# Side-chain replacements in a nanobody against RraB

The target was the ribonuclease E inhibitor RraB from Alteromonadaceae, possibly a single domain of it: MVAAKLERIANSGIDISGAHEVEFEFLVNTQKLAKDLVRHFYHPDNSMRTAIKKNRSHSGYIVKLRIDSYLTIKAISENLVWLNKKAKSNFAELESWRVVLRT

Starting nanobody, numbered sequentially rather than by an antibody scheme: QVQLQESGGGLVQAGGSLRLSCAASGRTSSIKAMGWFRQAPGKEREFVATVYLRNGFTVYADFVKGRFTLSRDNAKNMVYLQMNSLKPEDTAVYYCGAQEETFLSFEAEDYDYWGQGTQVTVSS

Predicted complex (target, then binder):
Amino acid sequence: MVAAKLERIANSGIDISGAHEVEFEFLVNTQKLAKDLVRHFYHPDNSMRTAIKKNRSHSGYIVKLRIDSYLTIKAISENLVWLNKKAKSNFAELESWRVVLRT
Amino acid sequence: QVQLQESGGGLVQAGGSLRLSCAASGRTSSIKAMGWFRQAPGKEREFVATVYLRNGFTVYADFVKGRFTLSRDNAKNMVYLQMNSLKPEDTAVYYCGAQEETFLSFEAEDYDYWGQGTQVTVSS
């Protein structure tokens, strides 16, 4: 899963060395829960960048989190483990992740 | 808010070529990437190619293997998919998609706008 997705990204032709901006997406039932979850991602150095959007496909809200990460199995997997724990503790579901290109 | 219109599909013999076009209209300044997916009967939409409009970076699915070329005309808000060496397994409805973000993504869910599709049929 993580390994297969990273292999596809590496084969896309981008330079995968160094840190990249990665976005994680969470499904949350209410705006209050979404705001509560975003508070857990606050850091003074702006290393965690968040947004809340209404979910157009389902009821509820989407929380988006962007952080810098190396595109390695270890780095992505460690983020997923940590973020899954945060999501479960805050009545949210970690749904997906993706690379954001600086173009 | 953004409308996408595909054209150029049709029936072609194996080994032949087609050129698909996609025109974007409406709030086109919000679009940062445009690309193509395809869907054969009974299958999920499958990524084909995307171009990132600011710098022209282009990504292709592995099955393309140099047979397809995606190009853009930013002045006209158009993208073109030149499909060469077509095979019967290329038969599908081809959909133009657009992103308001610059995600490196092979998943239909990361595209914000879709066209209605254009049928490509490759006979053996």
């Amino acid at each position: 899963m993580v390994a297969a997705k990273l292999e596809r990204i590496a084969n896309s032709g981008i330079d995968i060395s160094g840190a990249h901006e990665v976005e994680f997406e969470f499904l949350v039932n209410t705006q209050k829960l979404a705001k509560d979850l975003v508070r857990h991602f606050y850091h003074p150095d702006n290393s965690m960048r968040t947004a809340i959007k209404k979910n157009r496909s389902h009821s509820g809200y989407i929380v988006k989190l962007r952080i810098d990460s190396y595109l390695t199995i270890k780095a992505i997997s460690e983020n997923l483990v940590w973020l899954n724990k945060k999501a479960k503790s805050n009545f949210a579901e970690l749904e997906s992740w993706r690379v954001v290109l600086r173009t | 808010q953004v409308q996408l219109q595909e054209s150029g599909g049709g029936l072609v013999q194996a080994g032949g070529s087609l050129r698909l076009s996609c025109a974007a209209s409406g709030r086109t300044s919000s679009i940062k990437a445009m690309g193509w997916f395809r869907q054969a009967p009974g299958k999920e939409r499958e990524f084909v190619a995307t171009v990132y409009l600011r710098n022209g970076f282009t990504v292709y699915a592995d099955f393309v293997k140099g047979r397809f070329t995606l190009s853009r005309d930013n002045a006209k808000n158009m993208v073109y998919l030149q499909m060469n060496s077509l095979k019967p397994e290329d038969t599908a409805v081809y959909y133009c998609g657009a992103q308001e973000e610059t995600f490196l993504s092979f998943e239909a869910e990361d595209y914000d706008y879709w066209g209605q599709g254009t049928q490509v049929t490759v006979s053996s």

All structures and outcomes here are computed predictions, and binding was never measured.

## N55A/T58S/F106Y

The N55A/T58S/F106Y mutant scored far below the parent sequence. In CDR2, N55 had rested against target T103 and T58 had only grazed target S12, while F106 in CDR3 had covered target R8 and I9. The mutant could not be placed reliably on the target, so no particular lost contact could be blamed.

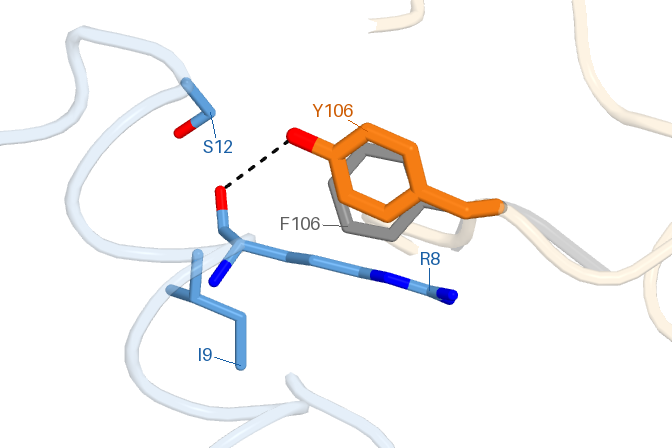
F106Y near target R8, I9 and S12, with the old side chain gray, the new one orange and target residues blue. These views use one predicted model apiece and draw its polar contacts as dashes; the discussion ignores those that don't recur across predictions.

## R54G/T102S/F106L

With R54G/T102S/F106L, the modelled interface deteriorated sharply, leaving no dependable binding geometry. Binder R54 had hydrogen-bonded to the backbone of target T103, and binder T102 to that of target L101. All three replacements shrank a contacting side chain, which may have removed too much surface at once.

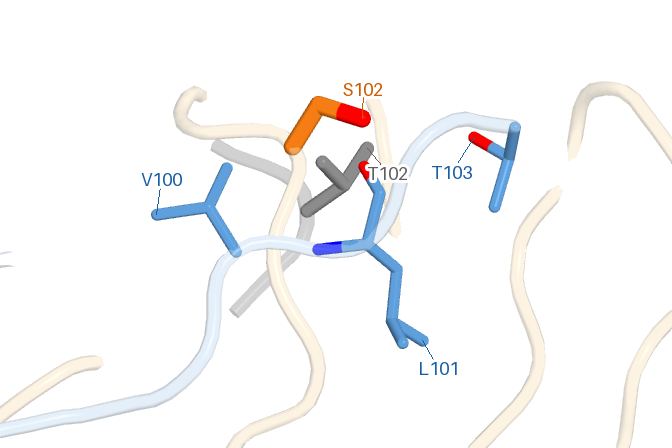
T102S overlaid on the parent's pose, beside target V100, L101 and T103.

## T102S/F103L/D110N

The replacements T102S/F103L/D110N were expected to hurt considerably. Binder S102 kept the main-chain hydrogen bond with target L101 but lost a second bond to that backbone. Binder L103 still touched target R98 and V100 but no longer reached E23. Neutral N110 stayed against target R98 without the salt bridge that aspartate had made. Binder E101 also came close to the like-charged target E23, so poorer electrostatics probably contributed.

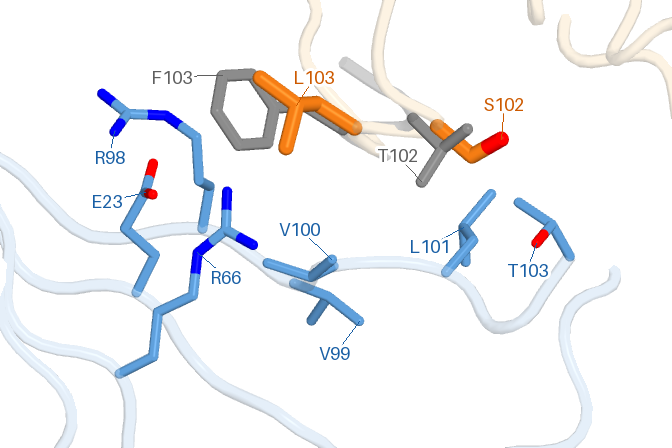
F103L and T102S with target E23, R98, V100 and L101.

## Y52V/T102K/E109V

Y52V/T102K/E109V scored well below the parent sequence, and its position on the target was uncertain. The mutant gave up the Y52 ring that had lain against target L101 and the E109 carboxylate that had paired with target R98. It also put a long, charged lysine beside a largely nonpolar patch. Any of these could have been costly.

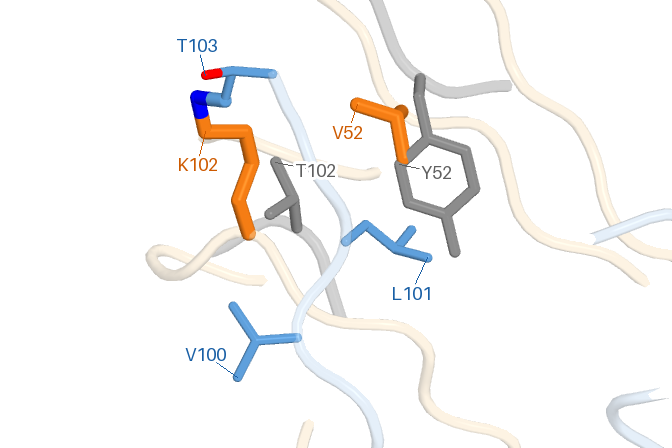
T102K and Y52V near target V100, L101 and T103.

## V59I/L104A

For V59I/L104A, the modelled interface deteriorated, though less severely. Binder I59 touched target S12 just as valine had. L104 in CDR3 had nestled among target I9, S12, I14, V99 and L101; alanine preserved its main-chain hydrogen bond with V99 but lost S12 and I14. Binder F57 and T102 also stopped packing against target L101. An underfilled hydrophobic pocket was the likeliest explanation.

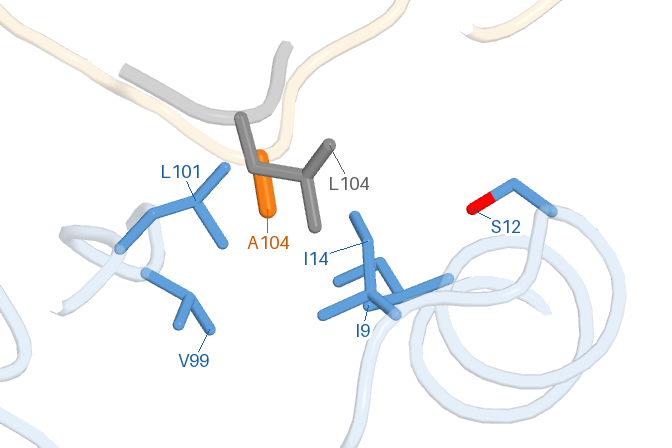
L104A among target I9, S12, I14, V99 and L101.

## R54N/E101Q/L104N

R54N/E101Q/L104N was expected to hurt badly, and yielded no trustworthy complex. Besides shortening binder residue 54, it removed the charge through which binder E101 had paired with target R66. It also offered a polar amide to the pocket that had held L104, where shedding water would probably be poorly repaid.

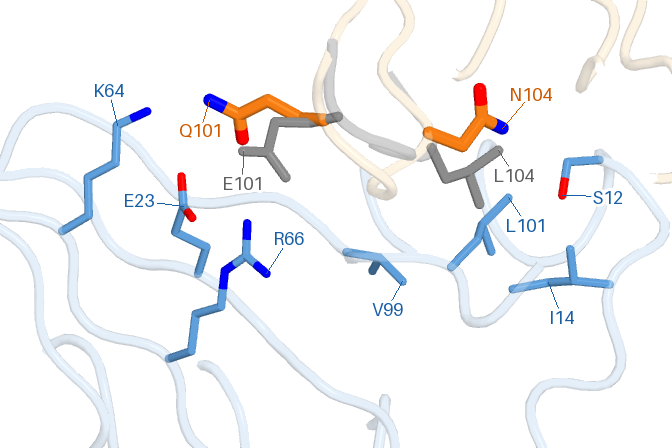
L104N and E101Q overlaid on the parent's pose, near target I14, R66, V99 and L101.

## T102W/L104F

The T102W/L104F mutant fell far below the parent sequence in score and had no convincing placement. The original binder residues had hydrogen-bonded to the main chain of target L101 and V99, respectively. Such bonds require close approach, which two bulky rings may have prevented.

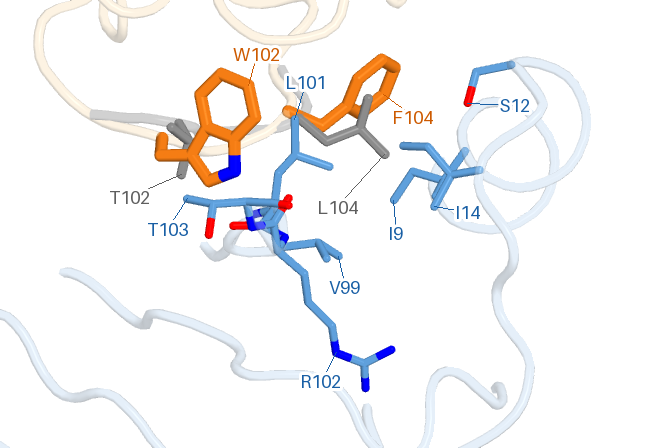
L104F and T102W with target I9, I14, V99, L101 and T103.

## T102N/F106Y

After T102N/F106Y, the modelled interface deteriorated greatly. One replacement put an amide beside target L101, and the other added a hydroxyl to the ring facing target R8 and I9. The binding geometry was too uncertain to show which mattered.

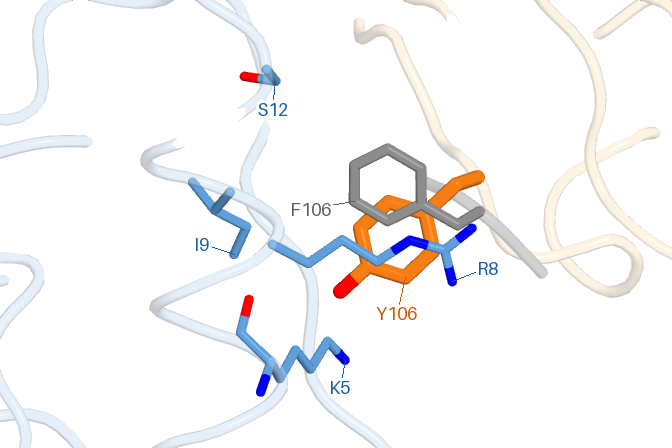
F106Y overlaid on the parent's pose, beside target K5, R8, I9 and S12.

## T102I/L104M

T102I/L104M also scored far lower, without a credible docked arrangement. Isoleucine lacked the threonine hydroxyl near target L101, and methionine exchanged the branched leucine in the pocket for a flexible chain. Hydrophobic character alone was apparently insufficient at this pair of binder positions.

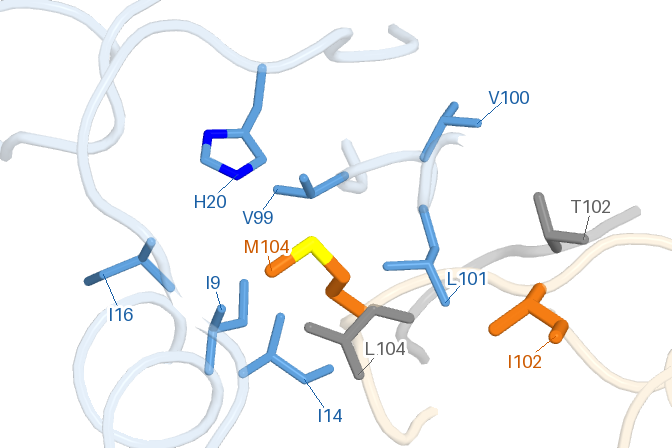
L104M and T102I near target I9, I14, V99 and L101.

## T102P/F103Y/E107D

With T102P/F103Y/E107D, the modelled interface improved, and this mutant became the parent sequence. Binder Y103 retained the ring's contacts with target E23, R98 and V100 and added hydrogen bonds to E23 and K64, charged partners well suited to a hydroxyl. Binder P102 lost threonine's extra hydrogen bond but kept the main-chain bond with target L101 and extended its packing to V100 and T103. Proline may also have stiffened CDR3.

Binder residue 107 had no lasting target contact before or after, and binder N55 lost touch with target T103. The new contacts at 102 and 103 offered a plausible explanation, although neither replacement was tested alone.

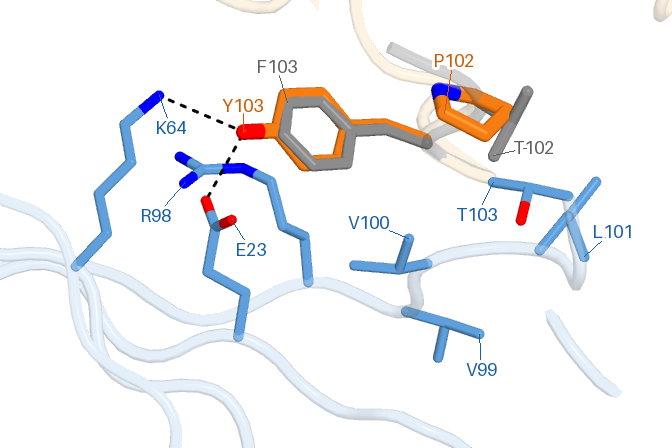
F103Y and T102P with target E23, K64, R98, V100, L101 and T103.

## F57M/Y103V/D112I

F57M/Y103V/D112I scored far below the new parent sequence and could not be positioned with confidence. Binder F57 had covered target G13, I14 and L101, whereas D112 had made no persistent contact. Losing two interface rings, along with the Y103 hydroxyl, probably accounted for the decline.

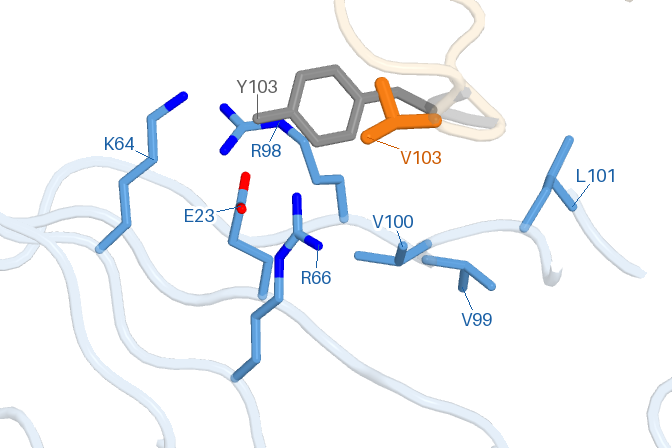
Y103V near target E23, K64, R98 and V100.

## R54Y/Y103W

The pair R54Y/Y103W was expected to hurt substantially. Binder Y54 touched target R102 and T103, with its backbone-directed hydrogen bond now going to R102, and binder E101 gained a salt bridge with target K53. Binder W103 still bonded to target E23 and lay against R98, but lost the K64 hydrogen bond and the V100 contact. Tryptophan can donate a hydrogen bond but, unlike tyrosine, is a poor acceptor for lysine. These losses may have outweighed the gains.

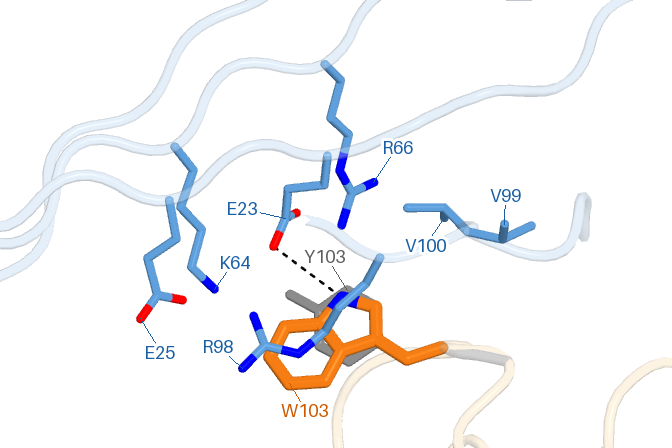
Y103W with target E23, K64, R98 and V100.

## R54H/Y103G

Under R54H/Y103G, the modelled interface deteriorated steeply and no reliable pose emerged. Histidine shortened the binder side chain facing target T103. Glycine, probably the more damaging replacement, erased the side chain that had linked target E23, K64, R98 and V100, and may have loosened CDR3.

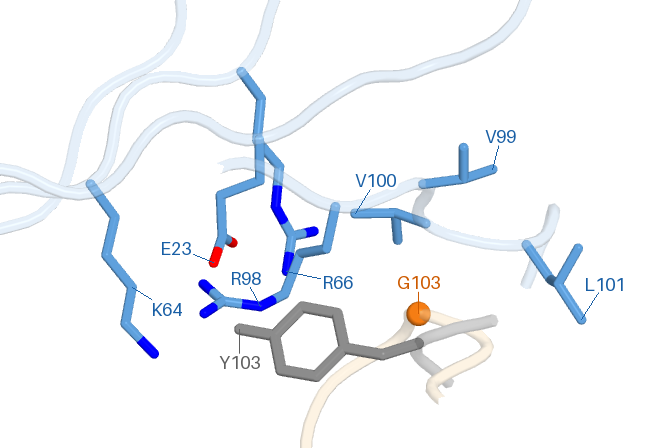
Y103G overlaid on the parent's pose, near target E23, K64, R98 and V100.

## E101D/Y103E/F106E

E101D/Y103E/F106E scored much lower than the parent sequence, with an uncertain binding mode. Aspartate shortened the binder's reach toward target R66, and glutamates replaced two rings. Although target R8 and R98 offered positive charge nearby, this may not have made up for lost packing or for repulsion between binder E103 and target E23.

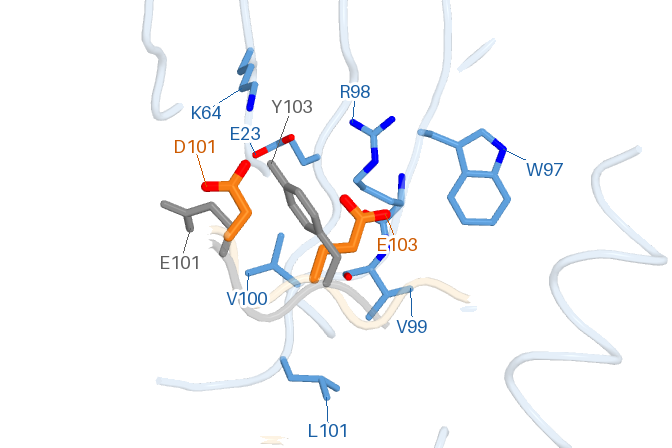
Y103E and E101D overlaid on the parent's pose, near target E23, K64, R98 and V100.

## R54S/Q99M

The replacements R54S/Q99M were expected to help and were carried into the parent sequence. Binder S54 still touched target T103 but lacked arginine's hydrogen bond to its backbone. Binder residue 99, in CDR3, made no stable target contact as either glutamine or methionine. The contacts did not explain the gain, but they did suggest that the arginine bond was dispensable.

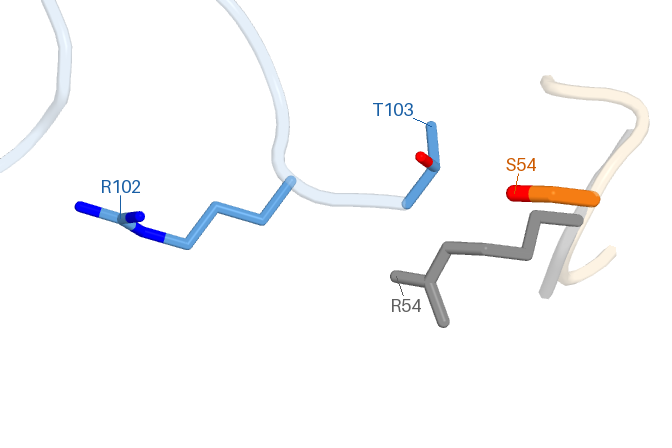
R54S beside target R102 and T103.

## V59T/F106Y

V59T/F106Y scored far below the updated parent sequence. Binder T59 traded packing against target S12 for a hydrogen bond to its backbone, and Y106 touched target R8 as phenylalanine had. The binder also shifted on the target, so the new bond may have come at the expense of overall fit.

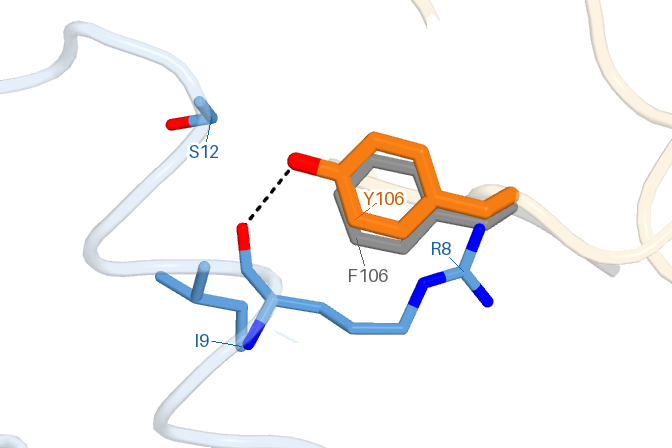
F106Y with target R8, I9 and S12.

## Y52D/E100D/D110E

With Y52D/E100D/D110E, the modelled interface deteriorated markedly, and no pose could be trusted. Aspartate replaced the ring beside the nonpolar target L101, a likely mismatch. Glutamate kept the charge at binder position 110 but lengthened the side chain that had paired with target R98. Binder E100 had made no regular target contact.

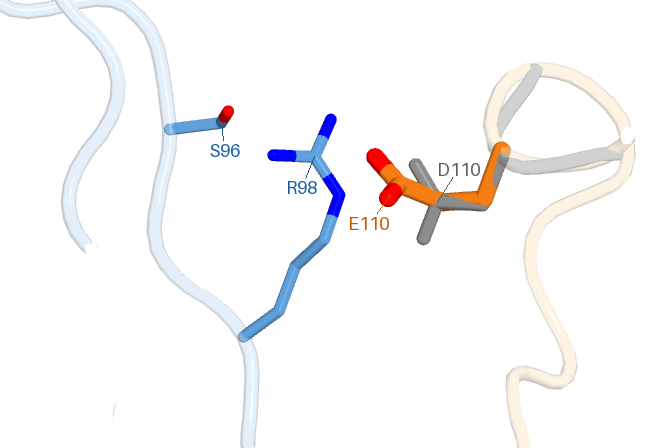
D110E overlaid on the parent's pose, near target S96 and R98.

## What the predictions favored

The best design carried R54S/Q99M/T102P/F103Y/E107D. It scored far above the starting nanobody and had a confidently predicted interface.

Its sequence: QVQLQESGGGLVQAGGSLRLSCAASGRTSSIKAMGWFRQAPGKEREFVATVYLSNGFTVYADFVKGRFTLSRDNAKNMVYLQMNSLKPEDTAVYYCGAMEEPYLSFDAEDYDYWGQGTQVTVSS

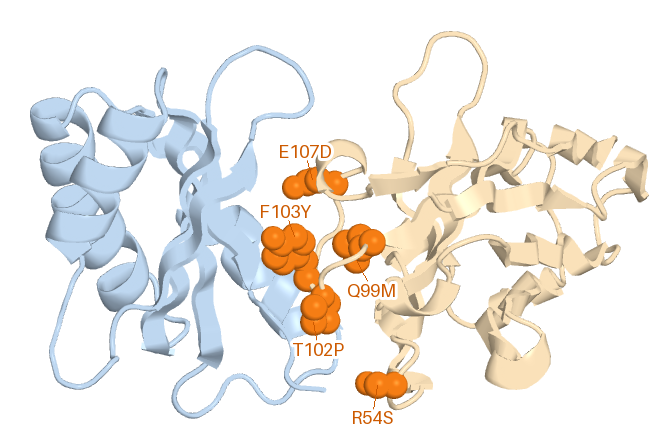
The final complex, with the target pale blue, the binder pale orange and side chains differing from the start as orange spheres.

The predictions favored a CDR3 held against target V99 and L101 by main-chain hydrogen bonds from binder positions 104 and 102. Leucine at 104 filled the pocket around target I9, I14, V99 and L101, and compact proline suited 102. Tyrosine at 103 combined a ring for target R98 and V100 with a hydroxyl for E23 and K64.

Around this core, the favored binder had aromatic Y52 and F57 against target L101, nonpolar V59 against S12 and F106 against R8. Its acidic E101 and D110 paired with target R66 and R98, while a small serine sufficed at binder position 54.

Since replacements always came in groups, the warnings apply to combinations. The predictions disfavored mutants that replaced L104, put a bulky residue at 102, exchanged Y103, removed the interface rings or neutralized the acidic partners. Every mutant containing F106Y also scored far lower, and added hydrogen bonds or salt bridges did not by themselves ensure a better modelled interface.